Side-chain swaps in a minibinder for a Parvularcula flagellar protein

Target sequence: MGLRLRLRPNERIIVNGCVLTNGDRRNTITVSSFGQVLRGKYVLQPEDAKTPIRRLYFTIQMLLISGCDDKMLRHASKLGAFVFTHMEDDDERADLLQAMDMVHLRDFYKALVKLHPLLELGQEAEEATEVPSELEAENQAFHAAVQERMTSKSMERAHG

Starting binder sequence: GEKLIEELFKKLERLLKQASGENREKIEEMIEELREMLKQDPSKALVFLFRFYFEYQLELAQER

Folding the sequences together gives this model.
């Protein structure tokens, strides 16, 4: 069973945590075996992560891409708590709780799918749009690390 | 609200059943502190409860 993907020029997709960037032309690929695919609006860009909940989504996206470590999980938990504090709707809070359960079960793909509707509802934390400086610094550090991996060939130079 | 508080406490109770020794005592102490906090400020307690639940899971993972 295969999933055929028609990719736009320069489109980025995530397949099983691996970021693929299409070239300058339209191309078609087939994912011939099981794959967790994120594409289009499900792949958040760094410049789009301006609100606390979008920063949480992007942090979980980085966990999916970079492989989990406890520091990033701890950061995601702190950021999740910050977002939770500034939500007002109980149904949205319940969705966040479920997504964070998925994060801690290390099912980042499911967590992102669960969170995505919350990004589109404009449920920005109007009262606290600024993430605390400590969390923002950690978030920027994780962003930089992921971007470095995406622009280098370090994945091919694994040394035991 | 109140449904989320109940859900989070149920999750903590499940973790408590899995914990032993010092970890169990830590969770029991935190649950008692959170119950007192709930009487004074439910909104604040809910946030602390959310954070404590997920931080405890990370603490268990570090012991492996």
């Amino acid at each position: 069973m295969g999933l055929r993907l028609r990719l736009r020029p320069n489109e980025r997709i995530i397949v099983n945590g691996c970021v693929l960037t299409n070239g300058d032309r339209r191309n078609t690929i087939t994912v011939s075996s099981f794959g967790q695919v994120l594409r289009g609006k499900y792949v958040l860009q760094p410049e789009d992560a301006k609100t606390p909940i979008r920063r949480l989504y992007f942090t979980i996206q980085m966990l999916l891409i970079s492989g989990c470590d406890d520091k990033m999980l701890r950061h995601a938990s702190k950021l999740g708590a910050f977002v939770f504090t500034h939500m007002e709707d109980d149904d949205e809070r319940a969705d966040l709780l479920q997504a964070m359960d998925m994060v801690h079960l290390r099912d980042f793909y499911k967590a992102l799918v669960k969170l995505h509707p919350l990004l589109e509802l404009g449920q920005e934390a109007e009262e606290a749009t600024e993430v605390p400086s400590e969390l923002e610094a950690e978030n920027q550090a994780f962003h930089a690390a992921v971007q470095e991996r995406m622009t280098s060939k370090s994945m091919e130079r694994a040394h035991g | 609200g109140e449904k989320l508080i109940e859900e989070l406490f149920k999750k903590l109770e499940r973790l408590l059943k899995q914990a032993s020794g010092e970890n169990r005592e830590k969770i029991e102490e935190m649950i008692e502190e959170l119950r007192e906090m709930l009487k004074q400020d439910p909104s604040k307690a809910l946030v602390f409860l959310f954070r404590f639940y997920f931080e405890y899971q990370l603490e268990l993972a570090q012991e492996r």

The site on this flagellar protein is mostly helical, with a nonpolar patch around A81, F84, L97 and M100 and charged residues such as R74, D90 and D101 nearby. The 64-residue binder meets it with helix 1 (positions 4 to 11 in what follows) and helix 3 (positions 46 to 62). Residues numbered 70 or higher are the target's, and all lower numbers are the binder's. Every structure and binding effect here is computed from models, with nothing measured. Each round alters the running best, initially the starting binder, and is compared with it.

1. Binder E7 grazes target L97, L46 rests against F84, and L58 meets L73, R74 and H104. What is your call on E7W+L46V+L58A: keep, cut or indifferent? Cut; predicted binding worsens. The model finds no reliable placement for this variant. Shortening two leucines may remove useful nonpolar surface, but their effects cannot be separated from that of the bulky tryptophan.

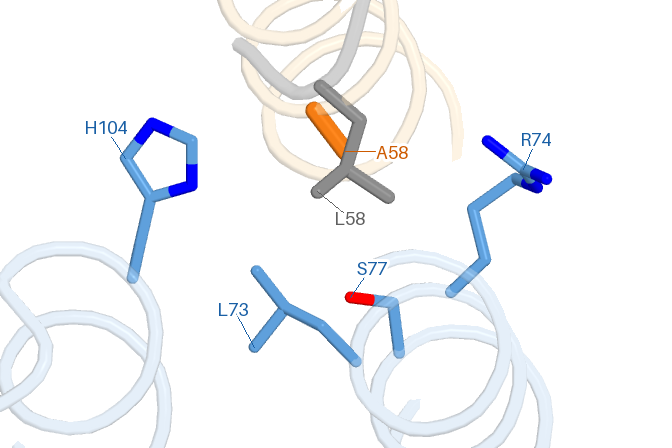
L58A is shown near target L73, R74, S77 and H104, with the old side chain gray, the new one orange and target residues blue. Each close-up shows one of several predicted models, with close polar atoms joined by dashes; the description keeps to bonds found in a majority of the models.

2. K11, on helix 1, lies along target L97 and forms a salt bridge with D101. Is predicted binding worse or better with K11G? Worse, and the binder's position becomes uncertain. Glycine offers neither the hydrocarbon stem nor the positive tip of lysine, and it tends to destabilize helices, so any of these could contribute.

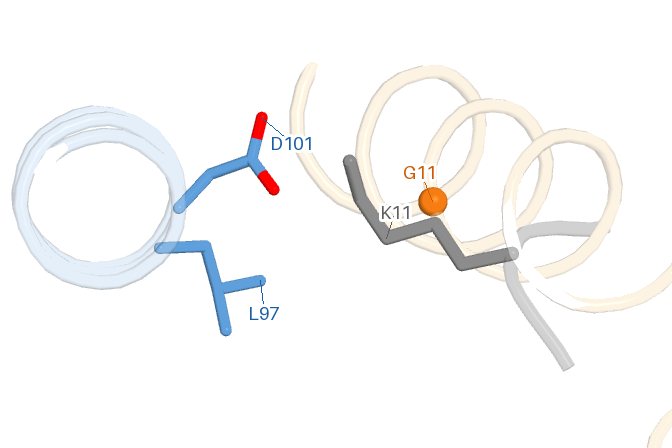
K11G is shown with target L97 and D101.

3. On helix 3, Y53 only brushes target D101, Q57 brushes H104, and Q62 brushes D70 and R74. Does Y53H+Q57T+Q62R leave the predicted affinity intact? No, it drops. No dependable arrangement of the complex emerges, and the faint original contacts do not reveal which swap is responsible.

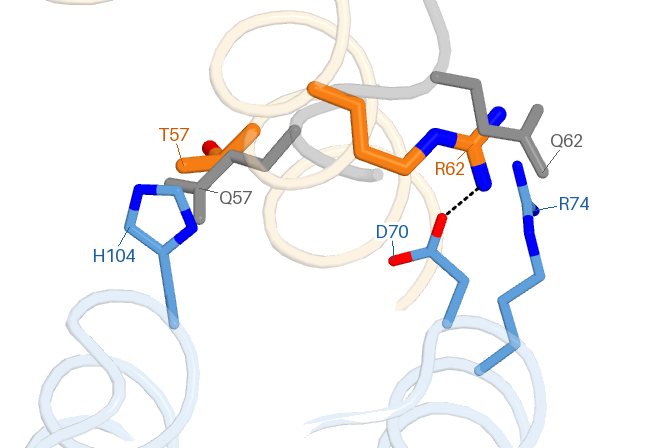
Q62R and Q57T are shown with target D70, R74 and H104.

4. Q57 makes only that light contact with target H104. Is it true that Q57R would leave predicted binding unaffected? No, it would rise, and this variant becomes the running best. R57 settles against H104 and forms a salt bridge with D101, while binder Y53 gains a hydrogen bond to the same aspartate. Arginine probably suits the spot because it is long enough to lie along the histidine and still bring positive charge to the carboxylate.

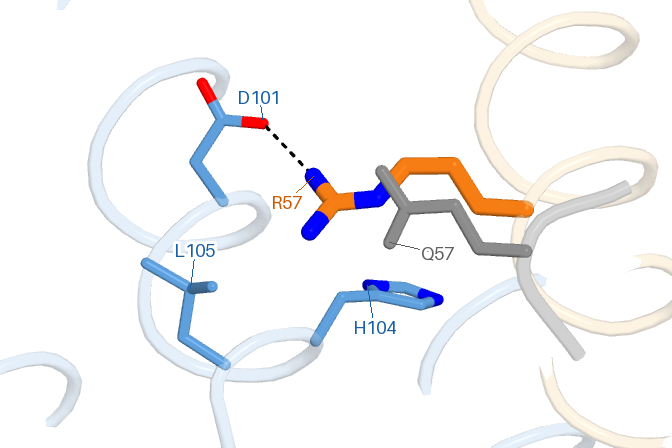
Q57R is shown with target D101, H104 and L105.

5. K11 touches target L97 and pairs with D101, while F54 nestles among L97, M100, D101 and H104. Would you keep, cut or be indifferent to K11L+F54Y? Cut; modelled binding worsens sharply, and the binder has no trustworthy placement. Leucine cannot form the salt bridge, and tyrosine may push a hydroxyl into a tight space. Either could be to blame.

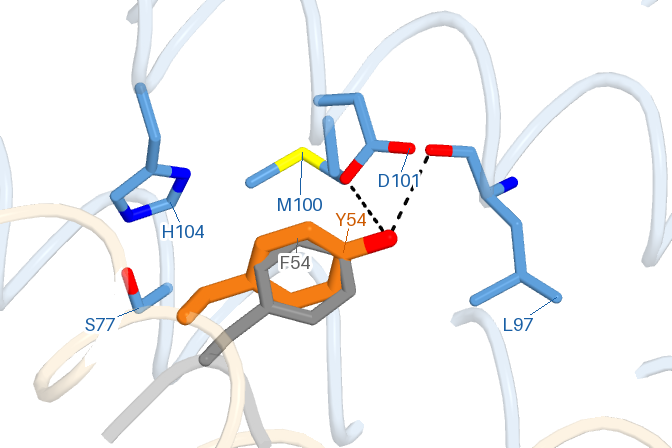
F54Y is shown with target S77, L97, M100, D101 and H104.

6. V47, on helix 3, sits against target T85. Is binding expected to be worse or better with V47R? Worse. Arginine still touches T85, so a lost contact is not the explanation. A compact nonpolar side chain may simply fit beside the threonine better than a long, charged one.

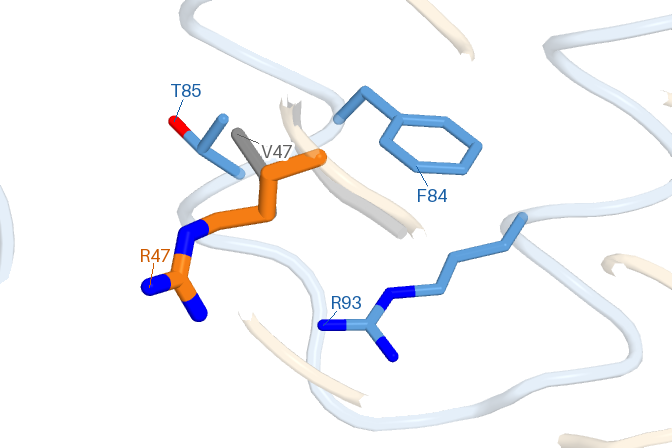
V47R is shown with target F84, T85 and R93.

7. R51, a turn further along helix 3, leans on target A81. Does R51K leave the computed affinity as it was? No, it increases, and K51 joins the running best. Lysine keeps both the positive charge and the contact with A81. Its slimmer tip might be easier to accommodate, but the contacts do not account for the gain.

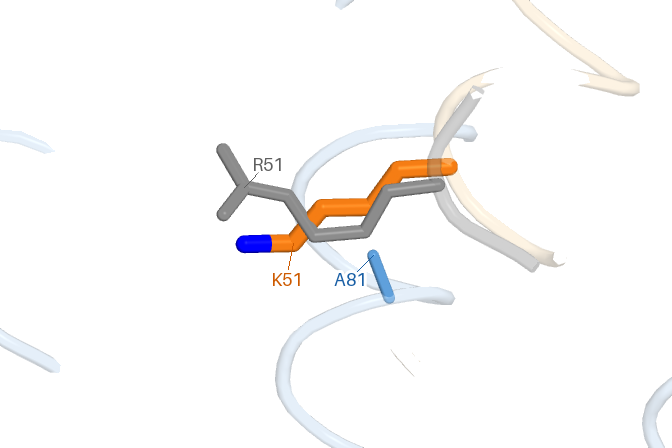
R51K is shown beside target A81.

8. In the running best, E7 lies against target L97. Is it true that E7D would leave predicted binding unaffected? Yes, essentially, so E7 stays. The shorter aspartate only skims L97, which suggests that this contact between an acidic side chain and a leucine contributes little.

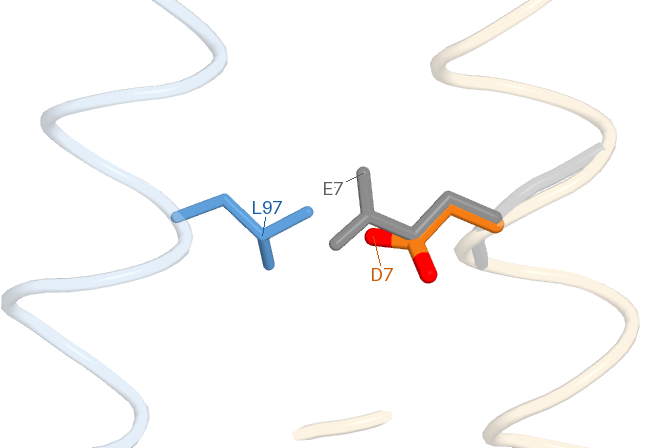
E7D is shown beside target L97.

9. R57 pairs with target D101 and rests on H104. What is your call on R57M: keep, cut or indifferent? Cut; predicted binding is much worse. Methionine retains the H104 contact but cannot form the salt bridge. The hydrogen bonds from binder Y53 to target D101 and from Q62 to D70 also disappear. A long side chain without the charge appears insufficient here.

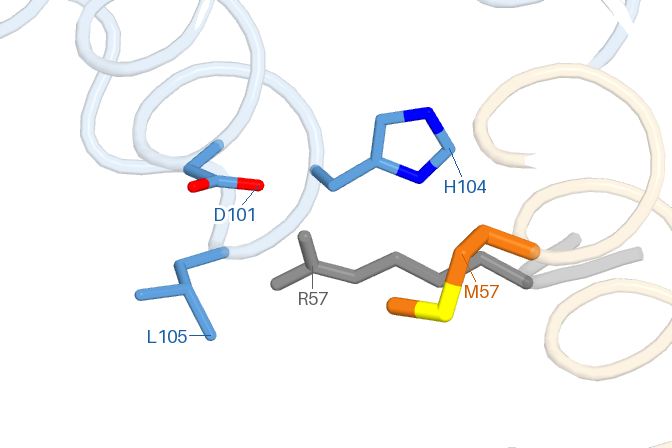
R57M is shown with target D101, H104 and L105.

10. L4 contacts target F84, R93 and A94; F50 covers G80, A81, F84, L97 and M100; and L58 meets L73, R74 and H104. Is modelled binding worse or better with L4A+F50M+L58F? Far worse, with no credible docked arrangement. The three positions stay nonpolar but change in size or shape, so fit may matter as well as hydrophobicity. No single swap can be faulted.

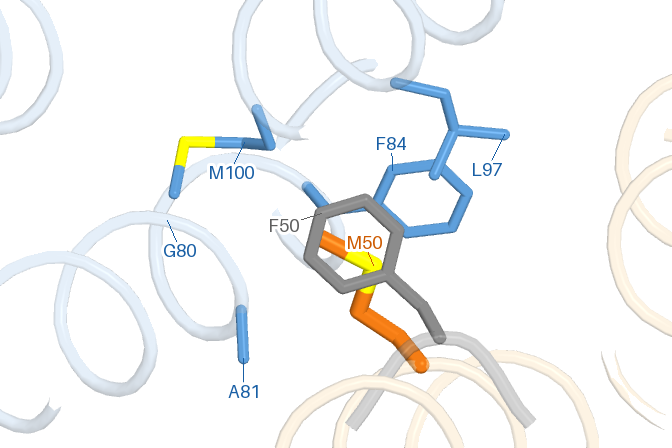
F50M is shown with target G80, A81, F84, L97 and M100.

11. L4 and L46 both touch target F84, with L4 also meeting R93 and A94, while E7 lies against L97. Does L4I+E7R+L46F leave the predicted affinity intact? No, it drops steeply, and the model cannot settle on where the binder sits. Reshaping two side chains around F84 could crowd it, although the charge reversal at position 7 may also play a part.

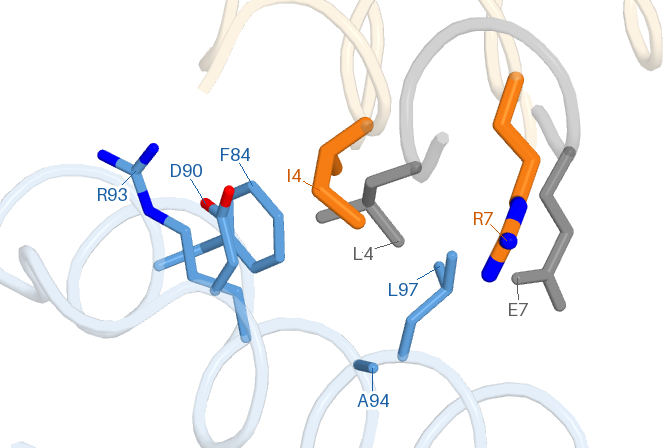
L4I and E7R are shown with target F84, D90, R93, A94 and L97.

12. L4 is tucked among target F84, R93 and A94. Is it true that L4F would leave computed binding unaffected? No, it would fall a long way, and the binding geometry becomes doubtful. This time the loss belongs to position 4 alone. The space probably suits the shape of leucine and cannot take a larger, rigid ring.

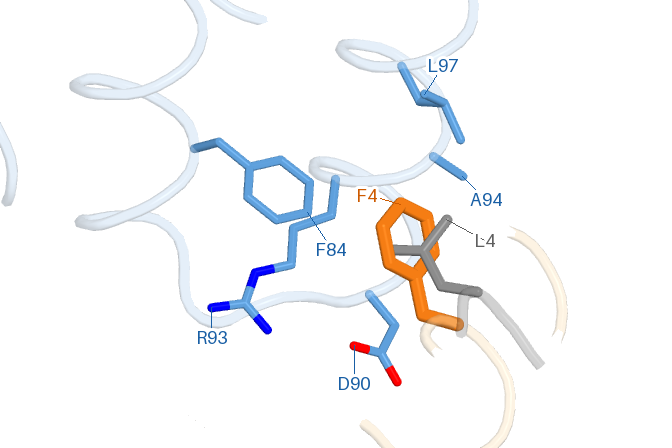
L4F is shown with target F84, D90, R93, A94 and L97.

13. V47 still rests on target T85. Would you keep, cut or be indifferent to V47A? Cut; predicted binding worsens. Alanine hardly reaches T85, and binder K51 loses its contact with A81. Together with the arginine result, this suggests that the spot prefers a medium-sized nonpolar side chain.

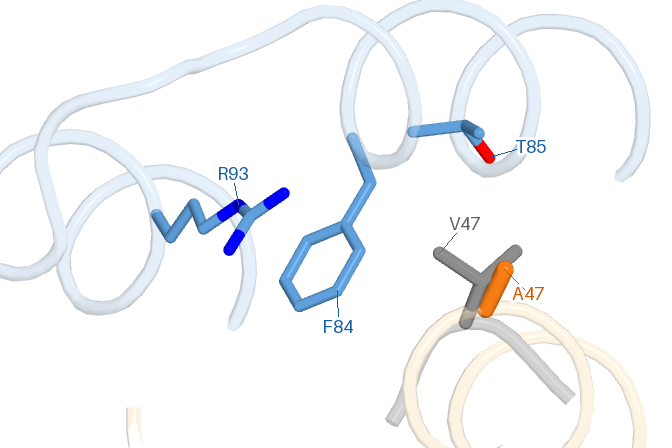
V47A is shown with target F84, T85 and R93.

14. R57 spans target H104 and D101, making a salt bridge with the latter. Is predicted binding worse or better with R57H? Much worse. Histidine touches H104 and hydrogen-bonds to it, but the salt bridge goes, as do the Y53–D101 and Q62–D70 hydrogen bonds. Shorter and mostly neutral, it loses the same links as methionine, which points to the pairing with D101 as the main advantage of arginine.

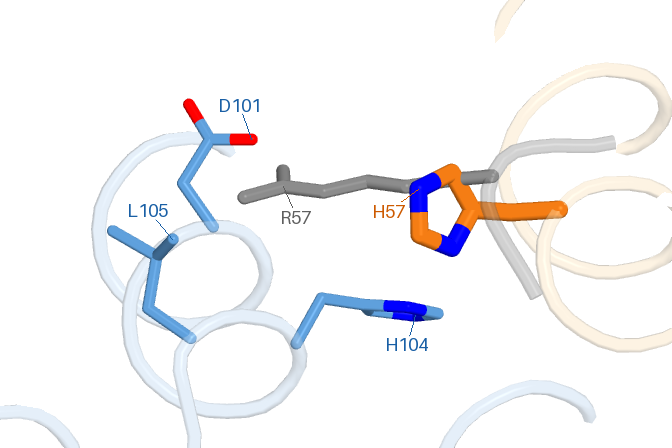
R57H is shown with target D101, H104 and L105.

15. F50 spreads over target G80, A81, F84, L97 and M100, while Q62 touches D70 and hydrogen-bonds to it. Does F50S+Q62L leave the modelled affinity intact? No, it actually increases, and both swaps enter the running best. S50 retains only the F84 contact, and L62 lies against D70 and R74. Binder F54 shifts away from D101 toward G80, Y53 closes in on L97 and D101, and E7 and K51 loosen their contacts with L97 and A81. The F54 ring may be filling space vacated by F50, but the gain cannot be assigned to either swap.

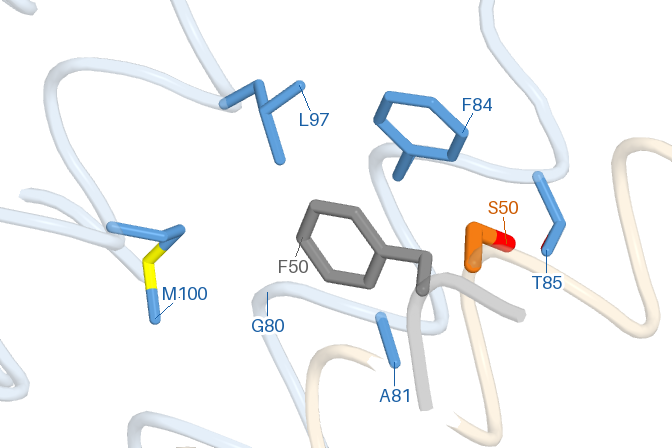
F50S is shown with target G80, A81, F84, T85, L97 and M100.

16. F54 now covers target G80, A81, F84, L97 and M100. Is it true that F54S would leave predicted binding unaffected? No, it would drop, so F54 stays. Serine makes only glancing contact with S77 and H104. Binder L58 gains a contact with H104, but K11 and Y53 come away from L97, and R57 no longer nestles against D101. With serine at both 50 and 54, the nonpolar patch probably lacks a large side chain to cover it.

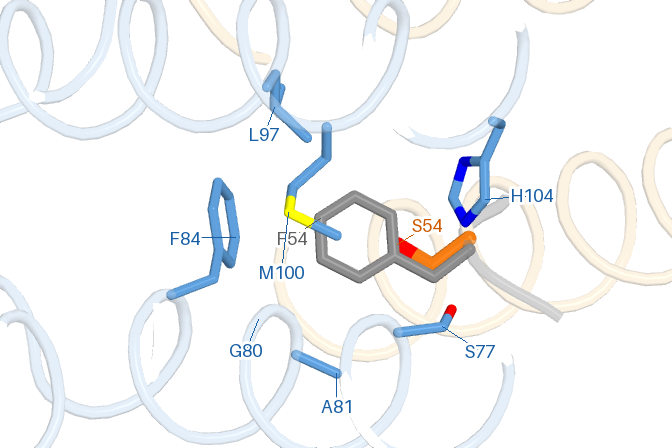
F54S is shown with target S77, G80, A81, F84, L97, M100 and H104.

17. E7 grazes target A94, L97 and Q98, S50 touches F84, and F54 still covers the nonpolar patch. What is your call on E7T+S50F+F54S: keep, cut or indifferent? Keep; predicted binding improves, making this the running best. The restored F50 meets A81, F84 and L97, S54 hydrogen-bonds to S77, L58 gains contact with H104, and T7 just brushes L97. F54S, unfavorable in the previous round, may work here because another ring covers the patch. A contribution from E7T cannot be excluded.

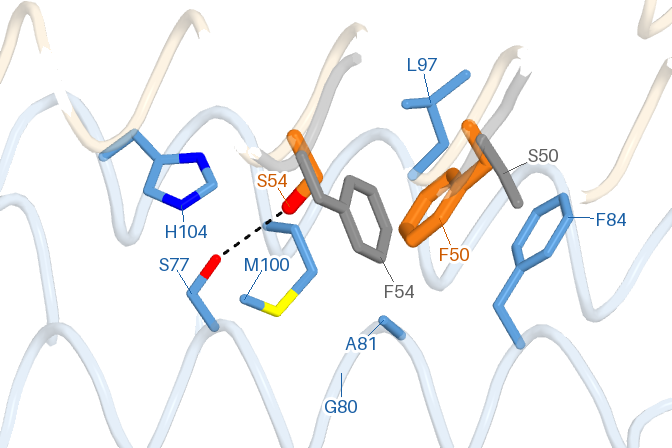
F54S and S50F are shown with target S77, G80, A81, F84, L97, M100 and H104.

18. K3, near the binder's N-terminus, has no lasting contact with the target. Is binding expected to be worse or better with K3R? Neither; it is about the same, and K3 stays. Arginine also finds no steady partner, as might be expected when one positive residue replaces another outside the interface.

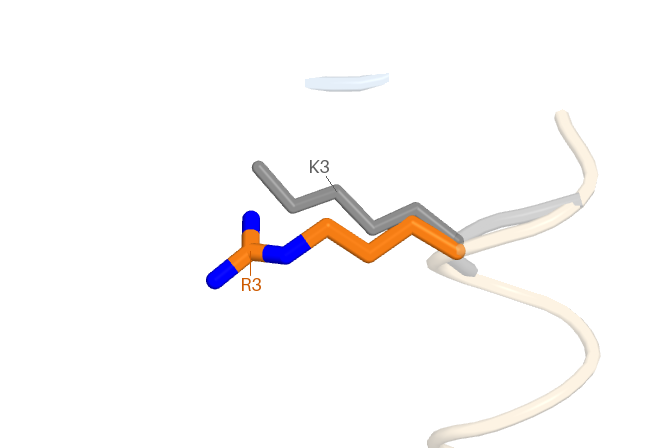
K3R is shown with no target residue close enough to be drawn.

19. G1, in the loop before helix 1, makes a backbone hydrogen bond to target D90. Does G1S leave the predicted affinity intact? Yes, essentially, and G1 stays. Serine makes the same bond, which uses the main chain and so probably depends little on the side chain.

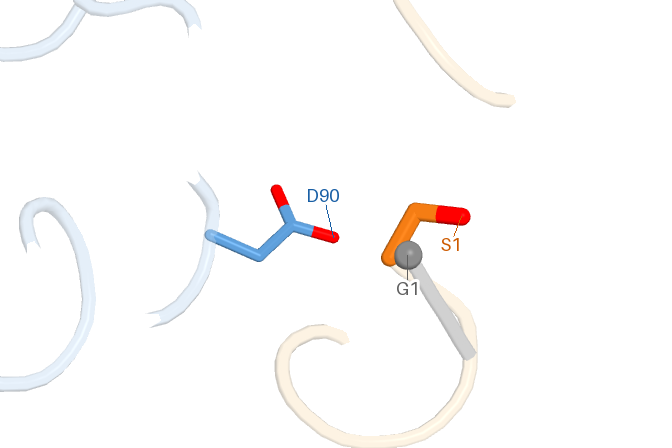
G1S is shown beside target D90.

The best design overall comes from round 17 and differs from the start by E7T+R51K+F54S+Q57R+Q62L. It is predicted to bind far better than the starting binder, and its interface is modelled with confidence.

Final binder sequence: GEKLIETLFKKLERLLKQASGENREKIEEMIEELREMLKQDPSKALVFLFKFYSEYRLELALER

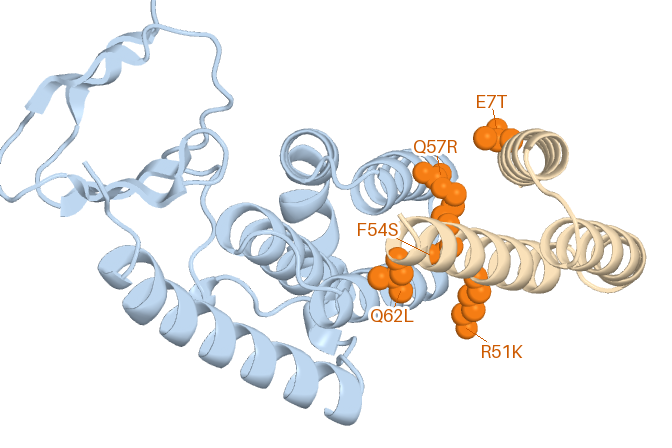
The whole final complex is shown with the target pale blue, the binder pale orange and the side chains that differ from the start as orange spheres.

For this target, the predictions favor nonpolar cover over A81, F84 and L97, with positive charge beside D101. One phenylalanine at binder position 50 or 54 appears enough for the patch, and the best design pairs F50 with a small S54 that hydrogen-bonds to target S77. Around them, the models favor leucine at 4 and valine at 47, with L8 against L97 and L46 against F84. At target D101 they favor arginine at 57 and lysine at 11, supported by a hydrogen bond from Y53.

The far end of helix 3 completes the modelled interface: L58 meets target L73, R74, S77 and H104, E59 forms a salt bridge with R74, A61 touches H104 and makes a backbone hydrogen bond to R106, and L62 lies against D70 and R74. None of these is tested by a swap of its own. Lysine is favored over arginine at 51 for unclear reasons, and positions 1, 3 and 7 tolerate conservative changes. The predictions argue against phenylalanine at 4, glycine at 11, alanine or arginine at 47, giving up the charge at 57, and serine at both 50 and 54.